Side-chain changes in a nanobody directed at an IS110 family transposase

The target was an IS110 family transposase from Lactobacillales, possibly just one domain of it. Its site combined the face of a helix, where charged side chains surround a hydrophobic patch, with a neighbouring strand.

Target sequence: MSIVFGIDVSSRDSSVCVLQSGATREYKITNDTIGFKTLLIDLKEYAEHPQIILEATGVYSRRITRFLDEYDYDYVLLNPLERVWIL

Starting nanobody (VHH) sequence: QVQLVESGGGLVQAGGSLRLSCAASGSLSSRRPMGWYRQAPGKQRELVAVISSRGATVYADSVEGRSTISSDNAKNTVYLQLSSLKPEDTAVYYCNARNLDLSPDDSENEYWGQGTQVTVSS

Modelled complex:
């Protein structure tokens, strides 16, 4: 049972990719309270906390990490350049 | 193939209450948040309230304390009780459902109703 929420954080919007059993779904949220509440309700569809991976540079992740911290969700914050070197 | 049908909208005086209903026809996945968004003329659509299949709820700040979302999962129906209505609550209210369970053949993951008008007069 492995559910991953990959979130590509940008200045106004974040792209959310949910990976489950080799399949993916994507949607966008705004980087504000309304968008973050949409994400929260989706996370709460799972009894166990999904794995959350945020991809962001600089300060763009500050709002979403503050929100996730408030609701006690763990996450890994990655610099996008750290993934590119693997190929 | 999911269709969402809203009901319960109408004209109401400020301070009044309304109960909106949204019934889903067709098959929804087990992980299927449902809820309500609204759009006033000239404004962007905004969240009002959403309930998860597990009963968790989120509300927009503008309606928190004045609204209650609930569901009857056996009927695939969600309800939104609005109270202490204000003229700024005037909008078309849209039911929304999302399918979070993934499958290789799933080509749709979000559904919208046609909307129901709520008008709050002073």
């Amino acid at each position: 049972m492995s559910i991953v929420f990959g979130i590509d954080v940008s200045s106004r919007d974040s792209s959310v990719c949910v990976l489950q059993s080799g399949a993916t779904r994507e949607y966008k949220i705004t980087n504000d309270t309304i968008g973050f509440k949409t994400l929260l309700i989706d996370l709460k569809e799972y009894a166990e906390h999904p794995q959350i991976i945020l991809e962001a540079t600089g300060v763009y992740s500050r709002r979403i990490t503050r929100f996730l911290d408030e609701y006690d969700y763990d996450y890994v914050l990655l610099n996008p350049l750290e993934r590119v070197w693997i190929l | 193939q999911v269709q969402l049908v809203e009901s319960g909208g109408g004209l109401v005086q400020a301070g009044g209450s309304l109960r909106l209903s949204c019934a889903a026809s067709g098959s929804l996945s087990s992980r299927r948040p449902m809820g309500w968004y609204r759009q006033a003329p000239g404004k962007q659509r905004e969240l009002v309230a959403v309930i998860s299949s597990r009963g968790a709820t989120v509300y927009a700040d503008s309606v928190e304390g004045r609204s209650t979302i609930s569901s009857d999962n056996a009927k695939n129906t969600v309800y939104l009780q609005l109270s202490s209505l204000k003229p700024e609550d005037t909008a078309v209210y849209y039911c929304n459902a999302r399918n979070l369970d993934l499958s290789p053949d799933d080509s749709e993951n979000e559904y919208w109703g046609q909307g129901t008008q709520v008008t709050v007069s002073s």

All structures and binding effects here were computed, not measured. Residues are numbered sequentially along each chain, not by an antibody scheme.

In the starting model, the nanobody's CDR2 loop lay along target Lys37, Ile41, Lys44 and Glu45. CDR1 also touched Glu45, while CDR3 reached target Asp42 and the strand around Arg25. Each candidate was built on, and compared with, the best design so far, called the current lead. All replacements were in the binder.

Binding to the target under L102I and N109M, both in CDR3, was predicted to improve. Ile102 kept leucine's contacts with target Gln20, Ala23, Thr24 and Arg25. Met109 still lay against Arg25 but also reached target Tyr27, a plausible partner for a flexible, nonpolar side chain. Binder Arg98 gained contact with target Tyr27 and Thr38, and binder Asn99 a backbone hydrogen bond to Arg25. Neither replacement was tested alone, and both were carried forward.

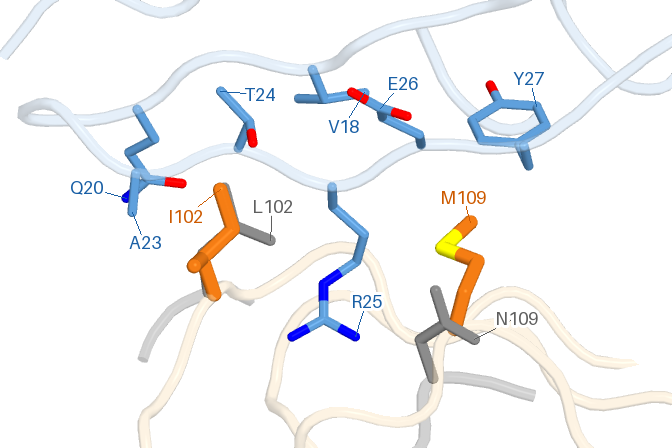
L102I and N109M near target Gln20, Arg25 and Tyr27, with old side chains gray, new ones orange and target residues blue. Each close-up shows one of several predicted models, with close polar atoms joined by dashes; the discussion ignores those that don't recur across predictions.

Modelled binding strength for the P33S and R54S candidate seemed far lower than for the current lead. Pro33 in CDR1 had rested on target Glu45, and Arg54 in CDR2 on Glu45, Tyr46 and Ala47. No reliable pose emerged, so the new contacts were unknown, but two small serines may have covered this end of the helix poorly.

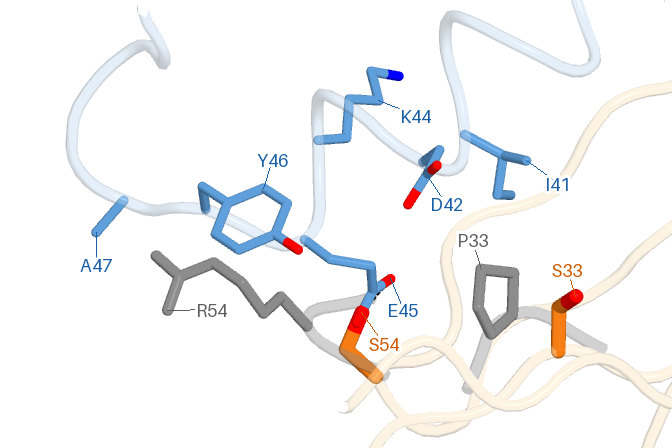
P33S and R54S near target Glu45, Tyr46 and Ala47.

Against the current lead, P33L, R98L and I102L were predicted to make a much poorer binder, with no dependable pose. Position 102 simply regained its original leucine. The other replacements removed the proline beside target Glu45 and the arginine that formed a salt bridge with target Asp42, and their effects could not be separated.

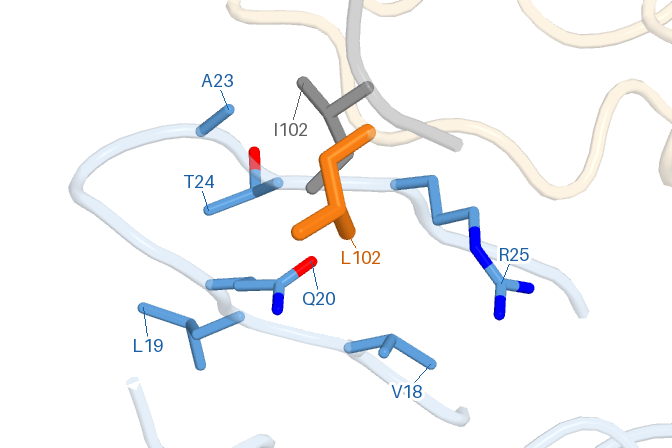
I102L near target Gln20, Ala23, Thr24 and Arg25.

After S53I, R98E and S107A, the nanobody was expected to bind far more loosely, and its placement was uncertain. Ser53 had hydrogen-bonded to target Glu45, whereas Ser107 only grazed target Arg25. Isoleucine has no hydroxyl to offer a carboxylate, and Glu98 would bring a like charge toward target Asp42. Either could have hurt.

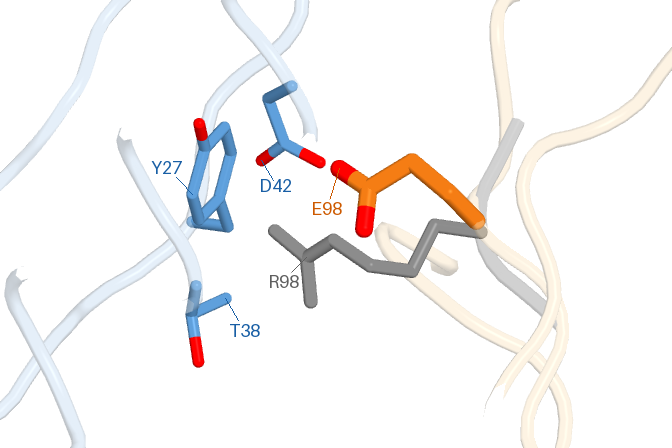
R98E near target Tyr27, Thr38 and Asp42, with the designs superimposed.

Predicted binding under R32Y and S103G was severely impaired. Arg32 in CDR1 had only brushed target Glu45, as had Ser103 in CDR3 with target Arg25. Such marginal contacts did not explain the loss, and the candidate gave no trustworthy structure to inspect.

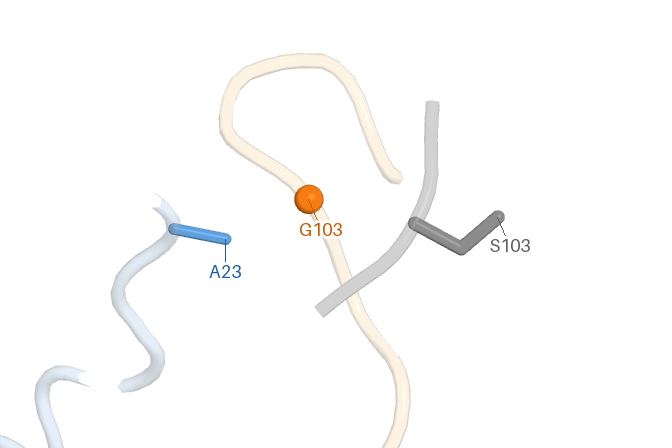
S103G near target Ala23.

For the S52D, R98L and M109N candidate, computed binding strength seemed far below the current lead's. Ser52 had sat against target Ile41 and Glu45, a hydrophobic and an acidic neighbour, so aspartate was probably a poor fit. The arginine paired with target Asp42 and the methionine reaching target Tyr27 were also gone. The new arrangement remained unresolved.

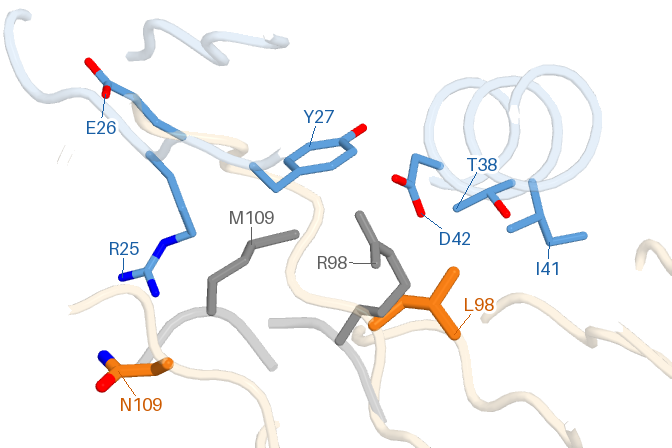
R98L and M109N near target Arg25, Tyr27 and Asp42, with the designs superimposed.

P33K, S53R and S107A were predicted to leave a much weaker binder than the current lead. Pro33 and Ser53 had both met target Glu45, while Ser107 was peripheral. Positive charges can look attractive beside a glutamate, but these long side chains may not have fitted where compact ones had sat. No firm pose was available to check this.

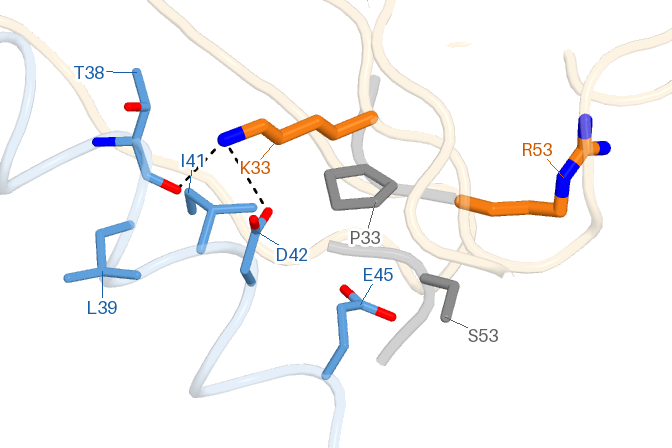
P33K and S53R near target Ile41, Asp42 and Glu45.

After S52R, D106V and S107A, the modelled nanobody likely bound much more loosely, with no clear position on the target. Arginine may have crowded Ser52's place against target Ile41 and Glu45. In CDR3, valine may have disturbed the backbone hydrogen bond between Asp106 and target Arg25, a residue Ser107 scarcely reached.

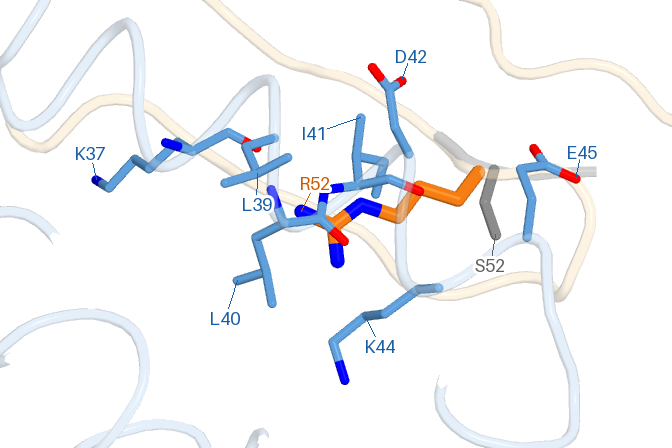
S52R near target Ile41, Lys44 and Glu45, with the designs superimposed.

Under R31L, I51E and S107A, computed binding was greatly impaired. Arg31 had leaned on target Glu45 and Tyr46, while Ile51 and Ser107 hardly met the target. Losing a positive charge and adding a negative one may have been unfavourable near this acidic stretch, though the new complex was too uncertain to tell.

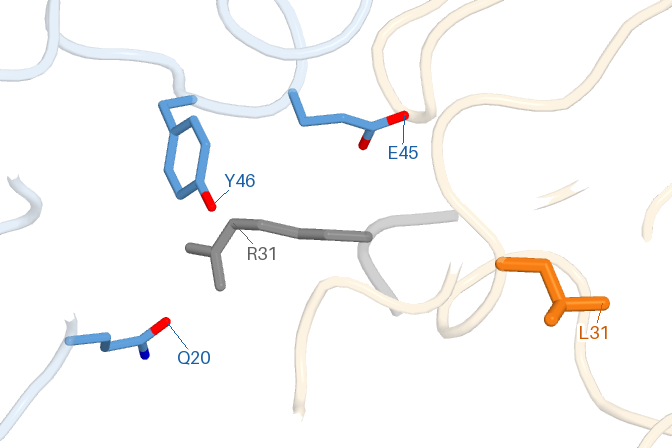
R31L near target Gln20, Glu45 and Tyr46, with the designs superimposed.

Predicted affinity for the I51L and D101E candidate seemed far lower than for the current lead, and no convincing pose was found. Ile51 had only skimmed target Ile41, but Asp101 had made a backbone hydrogen bond with target Arg25. Even conservative replacements can alter a loop's shape, which may have happened here.

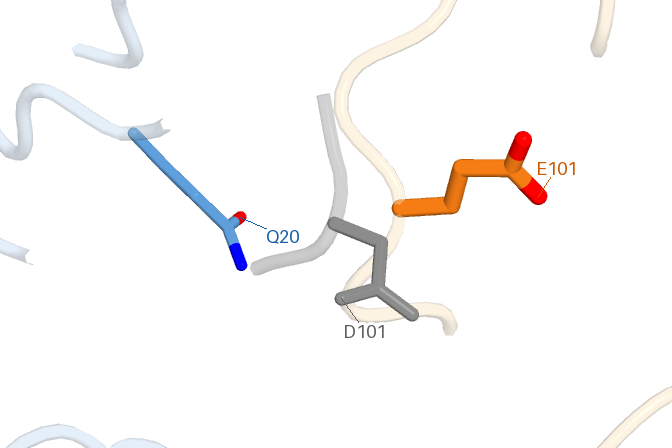
D101E near target Gln20.

Against the current lead, V50A and R98Q were predicted to give a far poorer binder. Val50 had covered target Ile41, and Arg98 had engaged target Tyr27, Thr38 and Asp42. The new contacts could not be assigned, but alanine offers less hydrophobic surface and glutamine cannot form a salt bridge, so the hold on the helix may have weakened at two points.

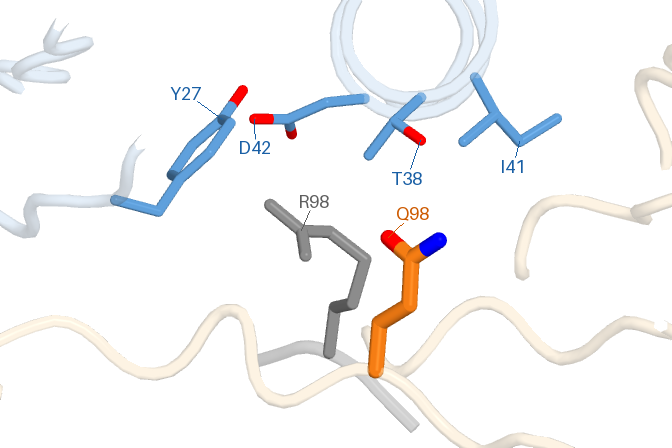
R98Q near target Tyr27, Thr38, Ile41 and Asp42.

After P33L and R98L, binding was expected to be much looser, with no reliable geometry. The replacements again affected the contacts with target Glu45 and Asp42, this time with Ile102 retained. Reverting position 102 had therefore not been necessary for the earlier loss with this pair.

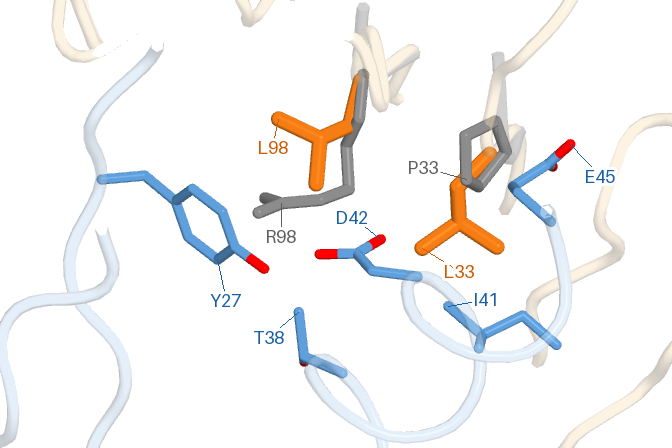
P33L and R98L near target Thr38, Asp42 and Glu45, with the designs superimposed.

Binding under S52A, T57D and D101E was predicted to be impaired, though less severely than in the preceding candidates. Ser52 lost its hydroxyl beside target Ile41 and Glu45, Thr57 became charged at the fringe of Ile41, and Asp101 was lengthened near target Arg25. Without a dependable pose, no single cause stood out.

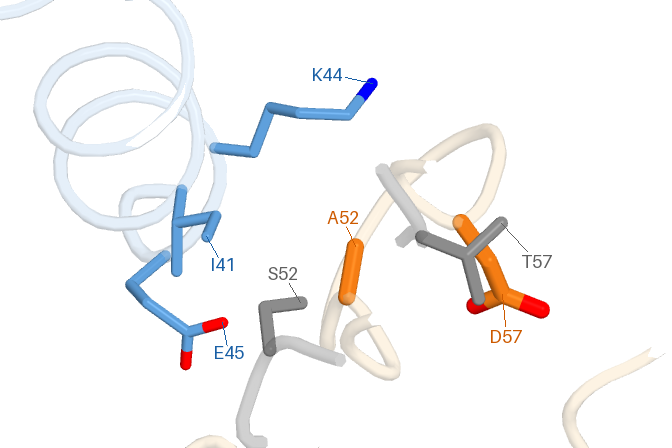
S52A and T57D near target Ile41, Lys44 and Glu45.

Modelled binding strength for the V50I and R98L candidate seemed higher than for the current lead, and both replacements were kept. Ile50 stayed on target Ile41, where its extra carbon may have improved the hydrophobic fit. Leu98 touched target Thr38 but gave up arginine's contact with Tyr27 and salt bridge with Asp42. That bridge was thus dispensable here, although R98L had appeared in three losing combinations.

The pose also shifted. Binder Arg31 left target Glu45 and Tyr46, and binder Pro33 left Glu45. In exchange, framework Leu47 met target Lys37, binder Ser52 hydrogen-bonded to Glu45, and binder Thr57 gained a backbone hydrogen bond with target Lys44. The benefit may have come from this rearrangement as a whole.

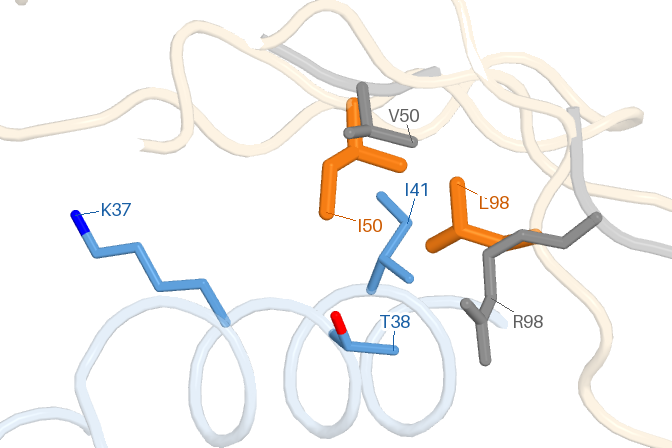
V50I and R98L near target Lys37, Thr38 and Ile41, with the designs superimposed.

I50V and L100V were predicted to leave a far poorer binder than this new lead, without a clear pose. Ile50 had covered target Ile41, while Leu100 had lain against target Tyr27 and Asp42 and made a backbone hydrogen bond with Arg25. Shortening both side chains plausibly loosened the packing on helix and strand together.

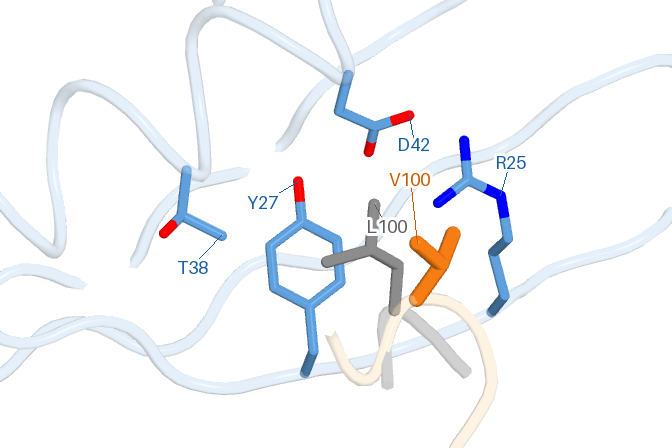
L100V near target Arg25, Tyr27 and Asp42, with the designs superimposed.

After S52G, R54K and I102W, the nanobody was expected to bind tighter, and this candidate became the current lead. Gly52 lost serine's hydrogen bond to target Glu45 and made little contact. Lys54 still lay against Glu45, with a backbone hydrogen bond in place of arginine's salt bridge. Binder Ser53 and Gly55 gained hydrogen bonds to the same glutamate, suggesting that the loop had settled more closely around it. Trp102, like the isoleucine before it in the shifted pose, paired backbone to backbone with target Glu26 and rested on Tyr27. No one replacement could be given the credit.

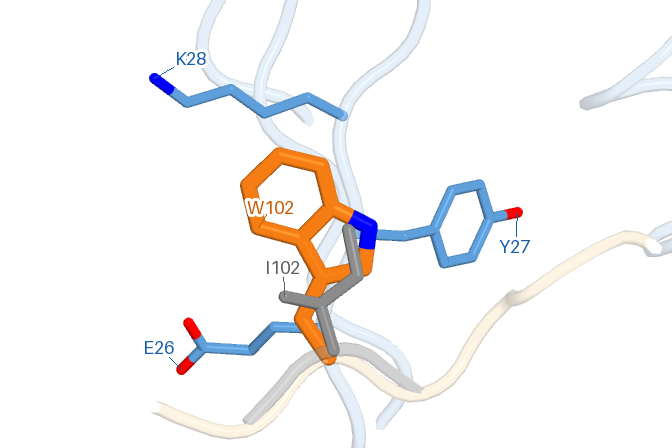
I102W near target Glu26, Tyr27 and Lys28.

Predicted binding under G55V and Y59W was sharply impaired, and the complex was poorly defined. Gly55 and Tyr59 had made backbone hydrogen bonds with target Glu45 and Lys37, respectively. Valine cannot readily adopt some turn conformations open to glycine and may have distorted CDR2, though tryptophan's bulk could also have contributed.

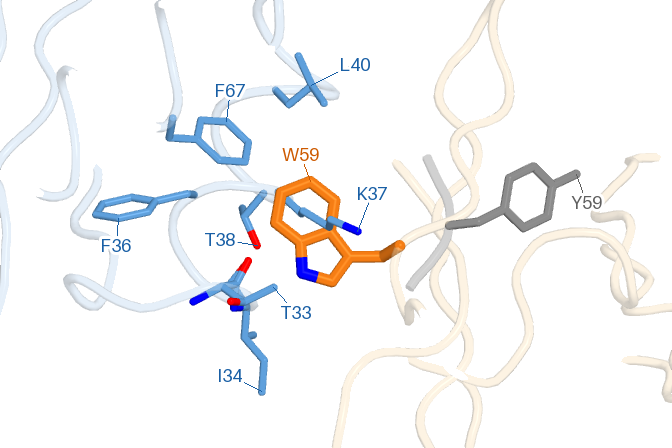
Y59W near target Ile34, Lys37 and Thr38, with the designs superimposed.

For the K54Y, G55K and L100Y candidate, computed affinity seemed far lower than for the current lead. Lys54 and Gly55 had helped hold target Glu45, and Leu100 had fitted against target Tyr27 and Asp42. Bulkier residues may have overfilled both regions, but their placement could not be established.

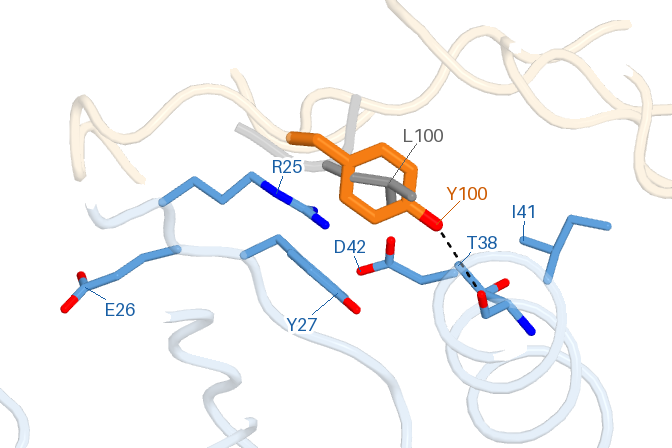
L100Y near target Arg25, Tyr27 and Asp42.

Against the current lead, G52R and T57Y were predicted to make a much poorer binder, with no trustworthy pose. Gly52 had lightly touched target Ile41 and Glu45, and Thr57 had made a backbone hydrogen bond with target Lys44. As with S52R, arginine may have lacked room, although neither candidate isolated it.

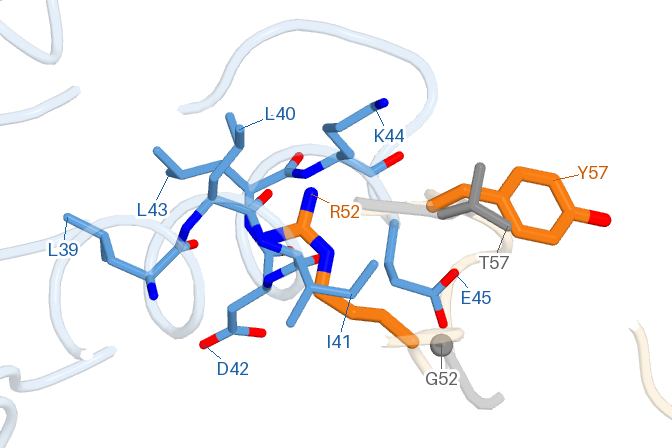
G52R and T57Y near target Ile41, Lys44 and Glu45, with the designs superimposed.

The best design overall carried V50I, S52G, R54K, R98L, L102W and N109M relative to the start. It was predicted to bind far better than the starting nanobody, and its interface was modelled with confidence.

Final sequence: QVQLVESGGGLVQAGGSLRLSCAASGSLSSRRPMGWYRQAPGKQRELVAIIGSKGATVYADSVEGRSTISSDNAKNTVYLQLSSLKPEDTAVYYCNALNLDWSPDDSEMEYWGQGTQVTVSS

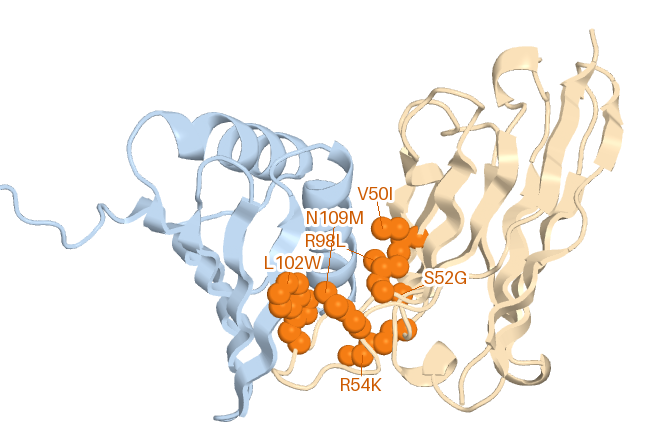
The whole final complex, with the target pale blue, the binder pale orange and side chains that differ from the start as orange spheres.

Taken together, the predictions favoured a binder that held both helix and strand. On the helix, they favoured aliphatic side chains at binder positions 50 and 58 over target Ile41, with Leu98 against target Thr38 when accompanied by Ile50. Target Glu45 was best served by hydrogen bonds from binder residues 53 to 56, in a loop with serine at 53 and glycines at 52 and 55. Binder Thr57 and Tyr59 added backbone hydrogen bonds with target Lys44 and Lys37, and Lys37 also received packing from framework Leu47 and a salt bridge from framework Asp61. On the strand, the preferred arrangement placed hydrophobic binder residues, Leu100 and Trp102, against target Tyr27, with backbone hydrogen bonds to Arg25 and Glu26.

Because replacements always came in groups, the warnings were tentative. The predictions disfavoured candidates with charged or bulky residues at binder positions 52, 53 and 55, a shortened side chain at 50, valine or tyrosine at 100, or a replacement of Pro33. They favoured close packing and a compact, hydrogen-bonding CDR2, even at the cost of a salt bridge.